Target, a DUF2922 domain-containing protein from Abiotrophia: MTNLYYFEELPEEAQKMAVAFFQDQMRDDPVGYDLSQAEAEIMAGHYLLDVCGHPVLHISDHKKRTAPVALGRKS

Starting antibody Fv, numbered sequentially along its heavy (H:) and light (L:) chains, with target residues left unprefixed: VH: EVKLDETGGGLVQPGRPMKLSCVASGFPFPIYKMNWVRQSPEKGLEWVAQINPKLRNSETYYSDSVKGRFTISRDDSKSSVYLQMNNLRAEDMGIYYCTSNQFNISYWGQGTLVTVSA VL: DVVMTQTPLSLPVSLGDQASISCRSSQSLVNKYGRTQLHWYLQKPGQSPKLLIYKVSDRASGVPDRFSGSGSGTDFTLKISRVEAEDLGVYFCSQYSQYPLTFGGGTKLEIK

Predicted structure:
Amino acid sequence: MTNLYYFEELPEEAQKMAVAFFQDQMRDDPVGYDLSQAEAEIMAGHYLLDVCGHPVLHISDHKKRTAPVALGRKS
Amino acid sequence: EVKLDETGGGLVQPGRPMKLSCVASGFPFPIYKMNWVRQSPEKGLEWVAQINPKLRNSETYYSDSVKGRFTISRDDSKSSVYLQMNNLRAEDMGIYYCTSNQFNISYWGQGTLVTVSA
Amino acid sequence: DVVMTQTPLSLPVSLGDQASISCRSSQSLVNKYGRTQLHWYLQKPGQSPKLLIYKVSDRASGVPDRFSGSGSGTDFTLKISRVEAEDLGVYFCSQYSQYPLTFGGGTKLEIK
């Protein structure tokens, strides 16, 4: 069983790996992009990720099947 | 489930304009680049145009065969991409697909037929 | 423009056979970050194309392991180890290494 996480739920090291994944994937483009940290974080925020920071499931697919739990940002 | 739903095709006379629309659902449309690709028996698959997401300033790219005549645009609030086609030629006829090819995935609509006939 | 040349145009097979489709590009498909942007699609009758293989050899999600891609530089191959009825249709290679993005002319996989 593979646990899935929102980006902000991941420990710092897994967040870094997720950012690196999206930066690496955007280099596949014909122009090739060097995404900023902020841009890659926005992209990572659209996926549920494994504990290593690899995207597994797009959030819109998850929201269709289950109602998402609202995450508290203040505390 | 991802859906890309092209509309706006039909019969048009040479030299006239036509606008295609594509409505997306099931993925986070605002972060995806979008393409139009057309298919005809004579030329096979031909890439037509691409638009980047807003994060990348919605930059556009065109094949030489349509540059100056076609304009790709997007409206993220409607999850839609458009292709304004001006001065249509017989060479432009075919099935037009709305596509996205990003993040090791590929989404294609069912296509909309554009027929250019005198 | 990068020209993508596929051979053969038509590939008649019996079910269970191995099939091999060639794609050649007029120039290197390696982008400025060292990525080889060669992709394979299958278009089944009455359907739009679907991605099979990206970046030469990586299978798209849900693609069976009987499909494999290989090659480098300008010469690329798609292999199907045991053809099944659901594999029939037209196969296209494409390149995303530079604008304009271009496609091969297609190879029709059909029962002989």

Every structure and binding outcome here is a computed prediction, with no experimental measurement behind it.

## Design 1: CDR-H1 and CDR-L1

In silico, the predicted affinity of the H:F27T/L:Q37Y variant declines relative to the baseline, which is the starting antibody. One loop trades an aromatic ring for a small polar group, and the other swaps an amide for a bulky ring. Neither antibody docks reliably, so contacts cannot explain the decline.

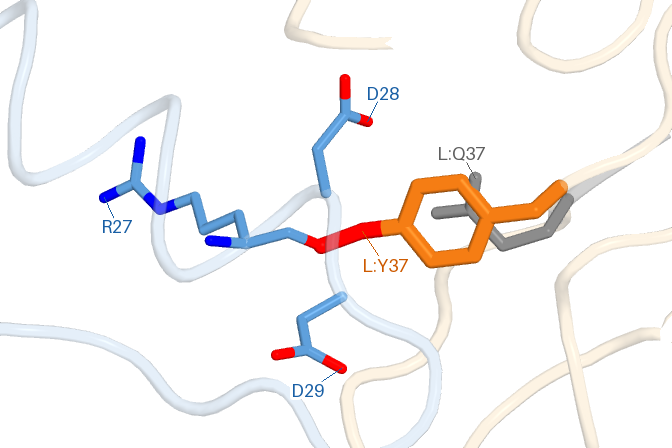
L:Q37Y near target R27, D28 and D29, with the old binder overlaid on the new pose (old side chain gray, new one orange, target residues blue). Each close-up shows one of several predicted models, with close polar atoms joined by dashes; the text counts only contacts that most of the models share.

## Design 2: CDR-H3 and CDR-L3

For H:F103Y/L:Y96M, predicted binding is about level with the baseline. H:103 gains a hydroxyl, while L:96 exchanges its ring for a flexible, nonpolar chain. The pose remains uncertain, and neither change is kept.

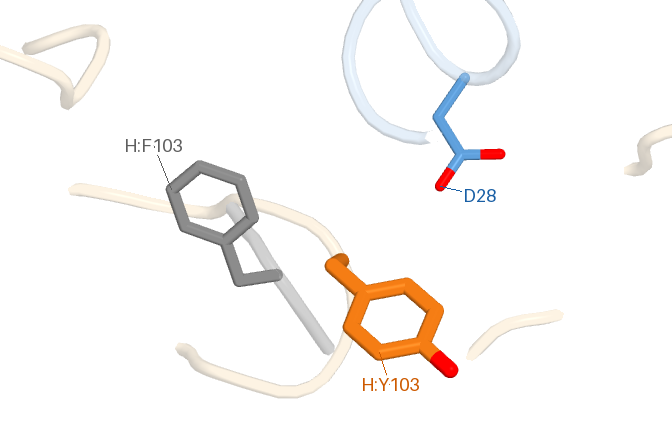
H:F103Y near target D28, with the old binder overlaid on the new pose.

## Design 3: two changes in CDR-L1

With L:N31Y/L:R35W, the binder is expected to bind less tightly. Large aromatics replace an amide and a positive charge. Losing that charge could be costly against an acidic target, but there is no dependable pose to test the idea.

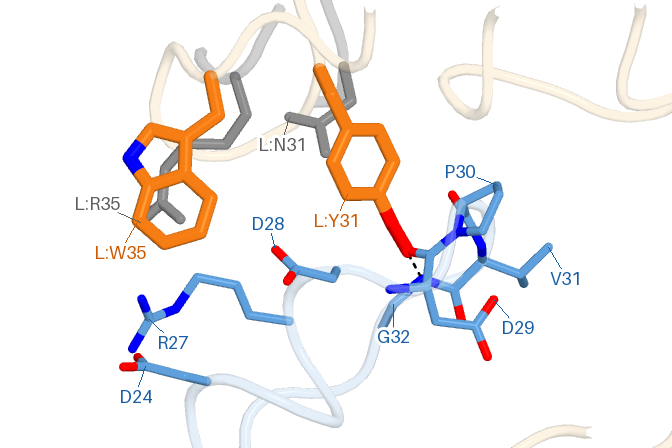
L:N31Y/L:R35W beside target D24 and R27 through G32, with the old binder overlaid on the new pose.

## Design 4: both CDR3 loops

In simulations of the complex, H:F103Y/L:S97R/L:Y99G is predicted to bind less favorably than the baseline. Alongside the extra heavy-chain hydroxyl, CDR-L3 gains a charge and loses a ring. The docking is too uncertain to assign a cause.

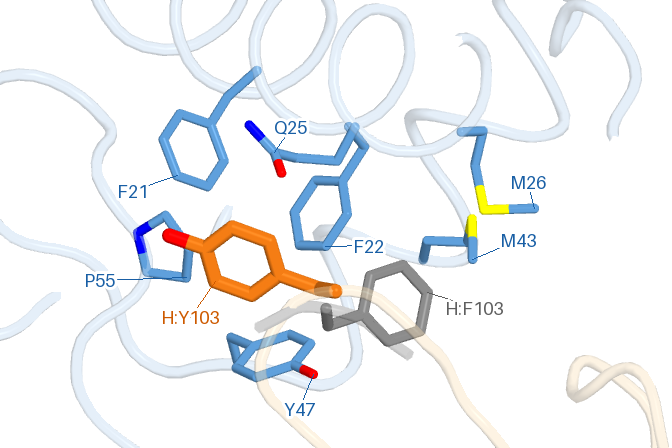
H:F103Y among target F21, F22, Q25, M26, M43, Y47 and P55.

## Design 5: the three heavy-chain loops

Computed affinity following H:F27N/H:R56Y/H:N104H turns out roughly unchanged. The set removes a ring from CDR-H1, replaces a charge with a ring in CDR-H2 and puts an imidazole in CDR-H3. No clear binding mode emerges, and the baseline stands.

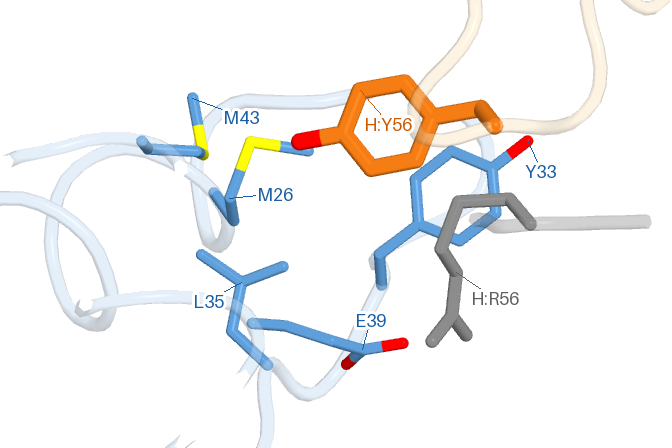
H:R56Y near target M26, Y33, L35, E39 and M43.

## Design 6: CDR-L1 and CDR-L3

The L:N31P/L:Q37A/L:Y96L variant shows reduced modelled binding. All three positions lose side chains capable of hydrogen bonding, and proline also constrains the backbone. With the pose unresolved, it is unclear which of these matters.

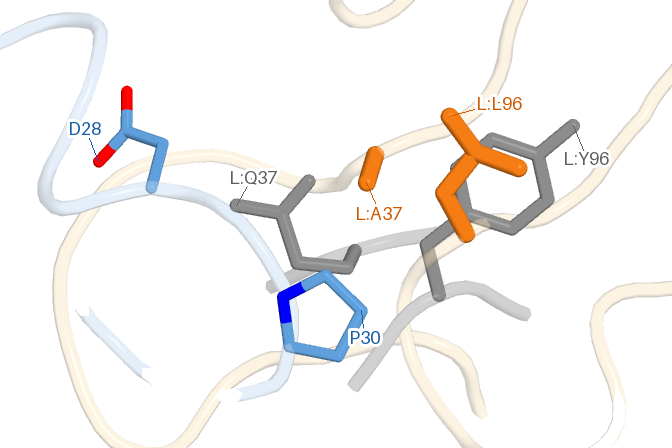
L:Y96L and L:Q37A near target D28 and P30.

## Design 7: CDR-H1 and CDR-L3

In silico, H:G26E/L:Q98N is on par with the baseline. An acid replaces a flexible glycine, and an amide side chain becomes shorter. The antibody still has no well-defined position on the target, and both changes are dropped.

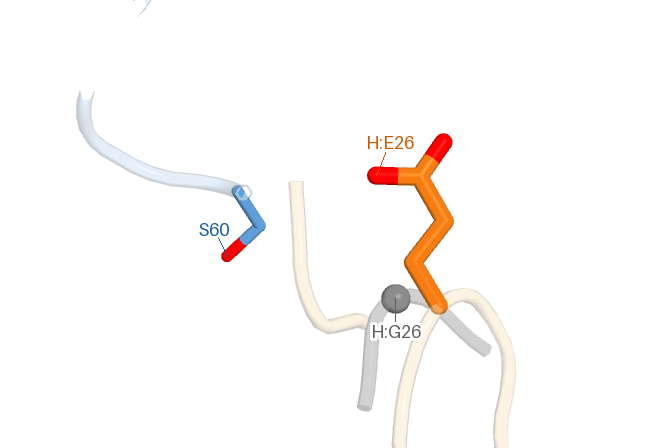
H:G26E near target S60, with the old binder overlaid on the new pose.

## Design 8: CDR-H1, CDR-H2 and CDR-L3

For H:G26D/H:N52D/L:Y96I, the prediction is essentially no change from the baseline. Adding two negative charges and a branched nonpolar residue leaves the docking unsettled. The starting antibody remains the baseline.

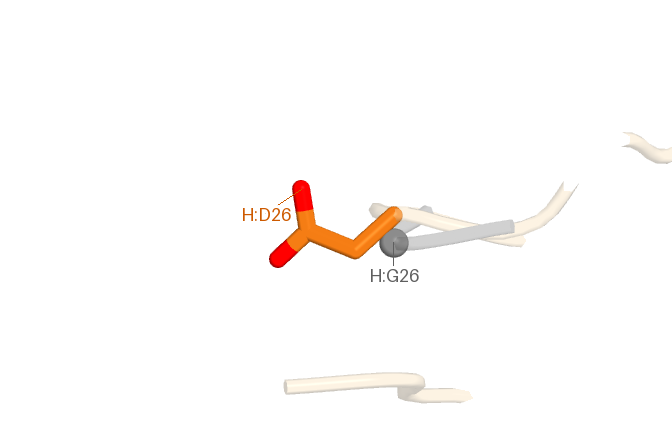
H:G26D, with the old binder overlaid on the new pose and no target residue close enough to draw.

## Design 9: two changes in CDR-L3

With L:S97N/L:Y99R, the binder is expected to bind more tightly. A credible pose now appears, in which L:R99 rests against V31 in a target loop and L:N97 just grazes the same valine.

Arginine's long hydrocarbon stem can cover a nonpolar side chain, and its charge may suit the generally acidic surroundings, although it forms no salt bridge here. The two contributions cannot be separated. Both changes enter the new baseline.

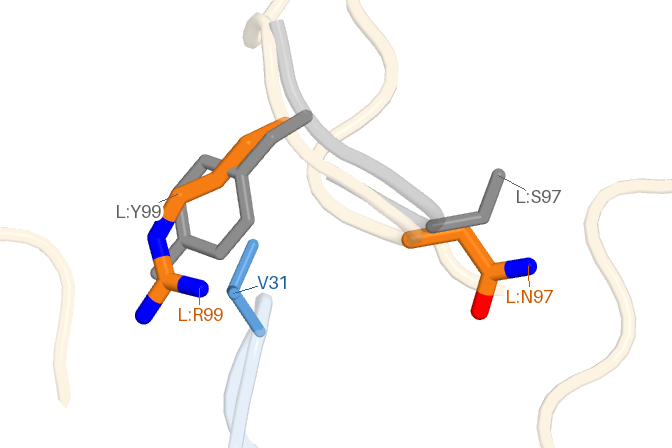
L:Y99R and L:S97N near target V31, with the old binder overlaid on the new pose.

## Design 10: CDR-H1 and CDR-L1

In simulations, H:K33W/L:K32H/L:R35E is predicted to bind less favorably than the baseline. The reliable pose disappears, and the baseline's contacts suggest why. There, H:K33 hydrogen-bonds to the backbone of P30 and V31, and L:K32 forms a salt bridge with D34. L:R35 pairs with D24 and D28 and also bonds to the D24 backbone.

Tryptophan and a mostly neutral histidine are poor substitutes for lysine's charged tip, while glutamate would face like charges. Any of these could contribute to the loss.

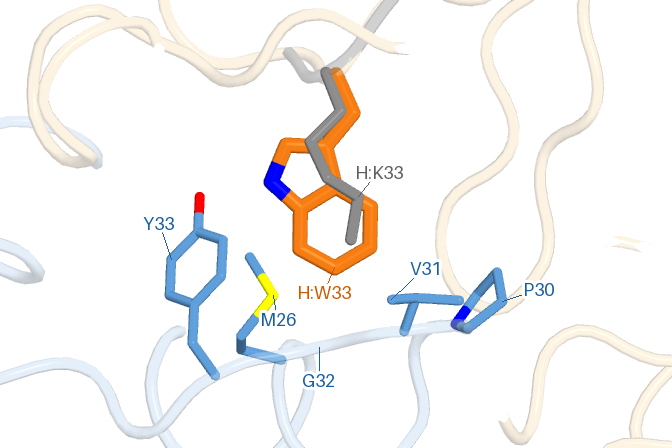
H:K33W near target M26, P30, V31, G32 and Y33, with the variant overlaid on the earlier design's pose.

## Design 11: two changes in CDR-L1

Predicted affinity following L:K32R/L:Q37N turns out much lower. Both changes look conservative, yet the complex no longer docks convincingly. In the baseline, L:K32 pairs with D34 and L:Q37 hydrogen-bonds to the backbone of D28. Arginine keeps the charge but alters its shape, and asparagine, one carbon shorter than glutamine, may be unable to reach that backbone.

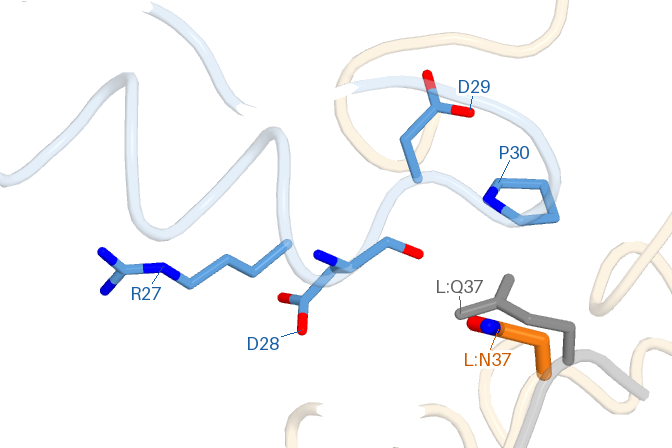
L:Q37N near target R27, D28, D29 and P30.

## Design 12: CDR-H1 and CDR-L3

The H:K33R/L:Y96L variant shows about the same modelled binding as the baseline. H:R33 gives up lysine's backbone hydrogen bonds to P30 and V31, instead pairing with D29 and leaning on V31. L:L96 covers P30 as tyrosine does, but the main-chain hydrogen bond to V31 is lost. Elsewhere, H:I31 picks up Y47. Gains and losses plausibly cancel, and the changes are not kept.

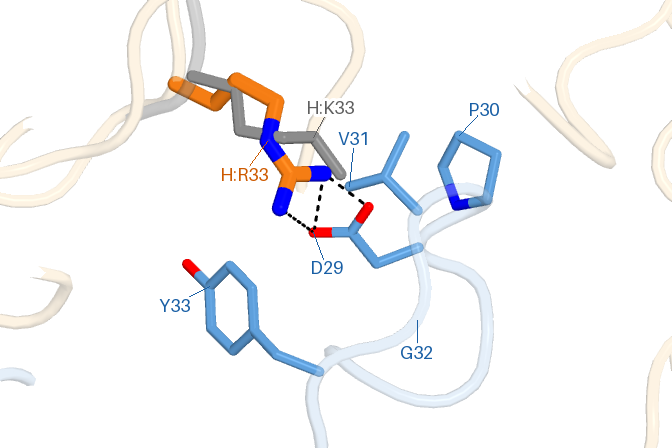
H:K33R beside target D29, P30, V31, G32 and Y33.

## Design 13: both CDR3 loops

In silico, the predicted affinity of H:N104H/L:Y96G improves greatly over the baseline. H:H104 both hydrogen-bonds to D28 and sits against it, just as asparagine does. L:G96 gives up tyrosine's contact with P30 but preserves the main-chain bond to V31. H:N101 and L:H39 now meet P30, and H:I31 reaches Y47.

Removing the ring may let the target loop settle closer between the two chains. H:N104H was also in design 5, which gave no gain, but its companions and baseline differed, so neither change can take sole credit. Both are carried forward.

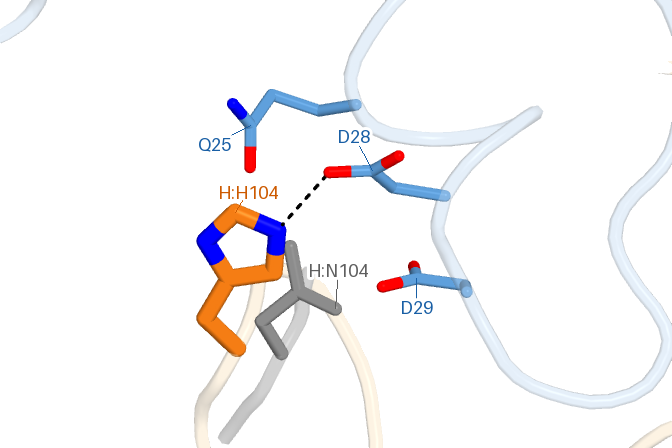
H:N104H near target Q25, D28 and D29.

## Design 14: two changes in CDR-H1

For H:I31V/H:Y32Q, predicted binding is about even with the baseline. The smaller H:V31 retains M43 and H46 but loses Y47, which H:Q32, like the tyrosine it replaces, only brushes.

H:F103 gains contact with F21, Y47 and P55, while H:L55 leaves M43 and H:Q102 leaves M26 and D29. This looks like a redistribution of packing without net benefit, and the baseline stays.

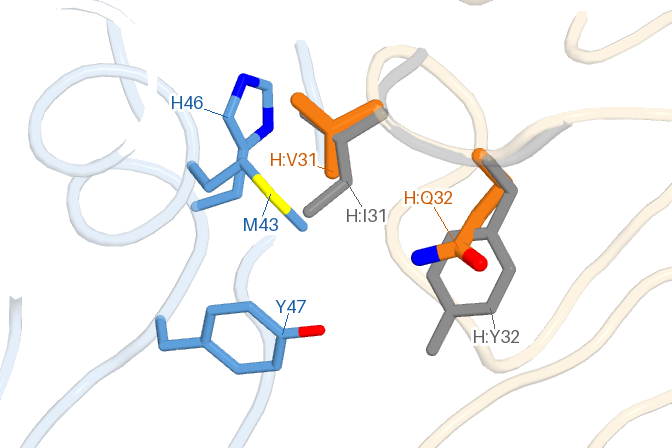
H:I31V and H:Y32Q near target M43, H46 and Y47.

## Design 15: the three heavy-chain loops

With H:Y32Q/H:S58N/H:I105N, the binder is expected to bind more tightly. Position H:32 still only skims Y47, and neither H:58 nor H:105 makes lasting contact before or after, so any benefit is probably indirect.

H:F103 again settles against F21, Y47 and P55, a ring-rich surface well suited to phenylalanine. Meanwhile H:I31 loses Y47, H:L55 loses M43 and H:Q102 loses M26. The shared H:Y32Q may encourage this shift, but design 14 shifts similarly without improving, so the shift alone does not explain the gain. All three changes join the baseline.

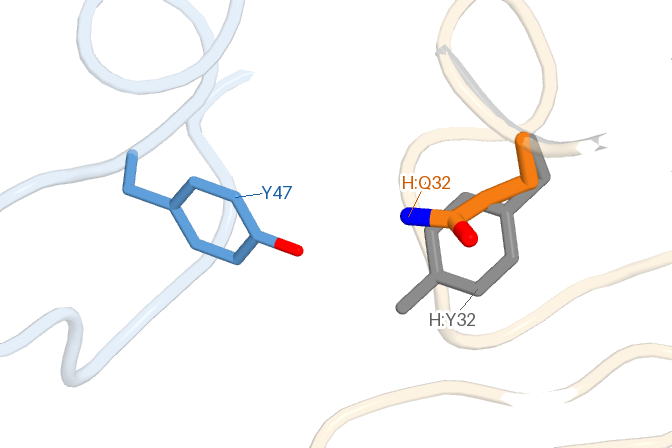
H:Y32Q near target Y47.

## Design 16: CDR-H3 and CDR-L1

In simulations, H:H104G/L:R35K/L:Q37N is predicted to bind far less favorably than the baseline. L:K35 preserves arginine's salt bridges to D24 and D28. However, H:G104 has no side chain to hold D28, and the shorter L:N37 loses the hydrogen bond to that residue's backbone.

H:K33 also loses its bonds to the P30 and V31 backbone, and H:N101 slips off P30, while L:Y33 gains G32. A loosened grip around D28 is the likely problem, consistent with design 11, which also carries L:Q37N.

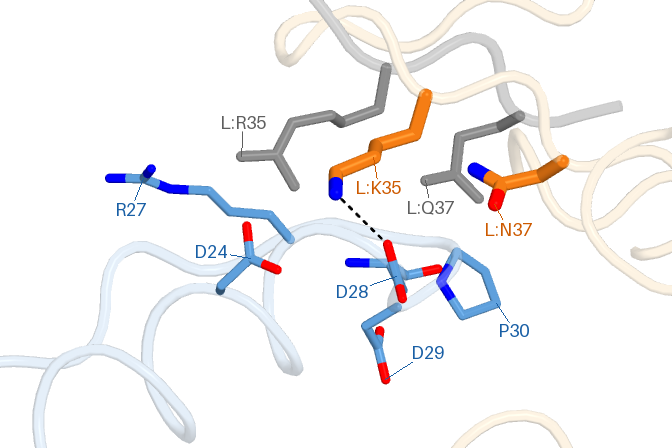
L:R35K and L:Q37N near target D24, R27, D28, D29 and P30.

## Design 17: the three heavy-chain loops

Computed affinity following H:P28I/H:L55H/H:N101I turns out much lower. Locally, little is lost: H:I28 still meets H46, Y47 and H58 of the target, H:H55 keeps E39 and adds M43, and H:I101 stays on P30.

The notable loss is at the unchanged H:F103, which gains a backbone hydrogen bond to D29 but leaves F21, F22 and Y47. Removing a rigid proline or placing a branched residue in CDR-H3 may reshape the loops enough to displace that ring.

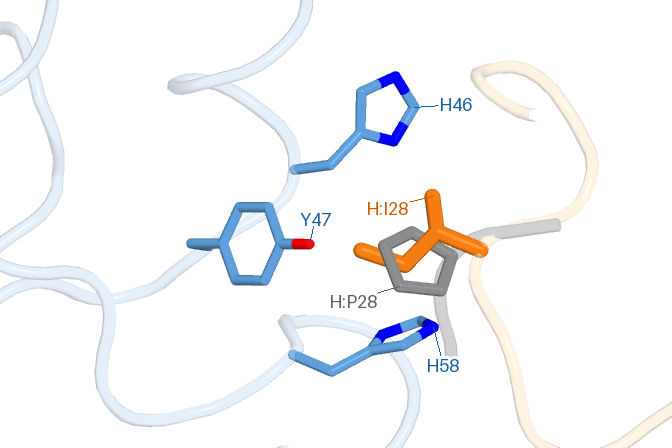
H:P28I near target H46, Y47 and H58.

## The final design

Design 15 is the best overall, with H:Y32Q/H:S58N/H:N104H/H:I105N/L:Y96G/L:S97N/L:Y99R. It is predicted to bind far better than the starting antibody, though its modelled interface is only moderately certain.

Final sequence: VH: EVKLDETGGGLVQPGRPMKLSCVASGFPFPIQKMNWVRQSPEKGLEWVAQINPKLRNNETYYSDSVKGRFTISRDDSKSSVYLQMNNLRAEDMGIYYCTSNQFHNSYWGQGTLVTVSA VL: DVVMTQTPLSLPVSLGDQASISCRSSQSLVNKYGRTQLHWYLQKPGQSPKLLIYKVSDRASGVPDRFSGSGSGTDFTLKISRVEAEDLGVYFCSQGNQRPLTFGGGTKLEIK

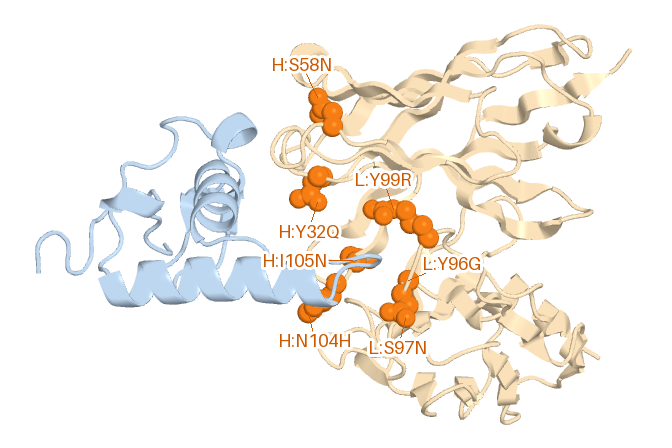
The whole final complex, with the target pale blue, the binder pale orange and side chains that differ from the start as orange spheres.

## What this target wants

The predictions favor positive charges and hydrogen-bond donors around the target's acidic residues. D28, in a helix, is central: L:R35 and L:K55 form salt bridges with it, H:H104 bonds to it, and L:Q37 reaches its backbone. L:R35 also pairs with D24, H:K33 with D29, and H:R56 with E39.

The adjoining loop appears to want a close fit to its backbone. H:K33 bonds to P30 and V31, a minimal L:G96 bonds to V31, and H:N101 and L:R99 cover those two residues. L:N31 and L:Y33 add hydrogen bonds to R27 and D34, respectively.

The ring-rich surface favors nonpolar partners: H:F103 against F21, F22, Y47 and P55, H:P28 against the target's H46, Y47 and H58, and H:I31 against M43 and H46.

The predictions argue against stripping the positive charges, shortening L:Q37, removing the H:104 side chain or displacing H:F103. Because every design combines changes, these are lessons about groups of residues more than proof for any single one.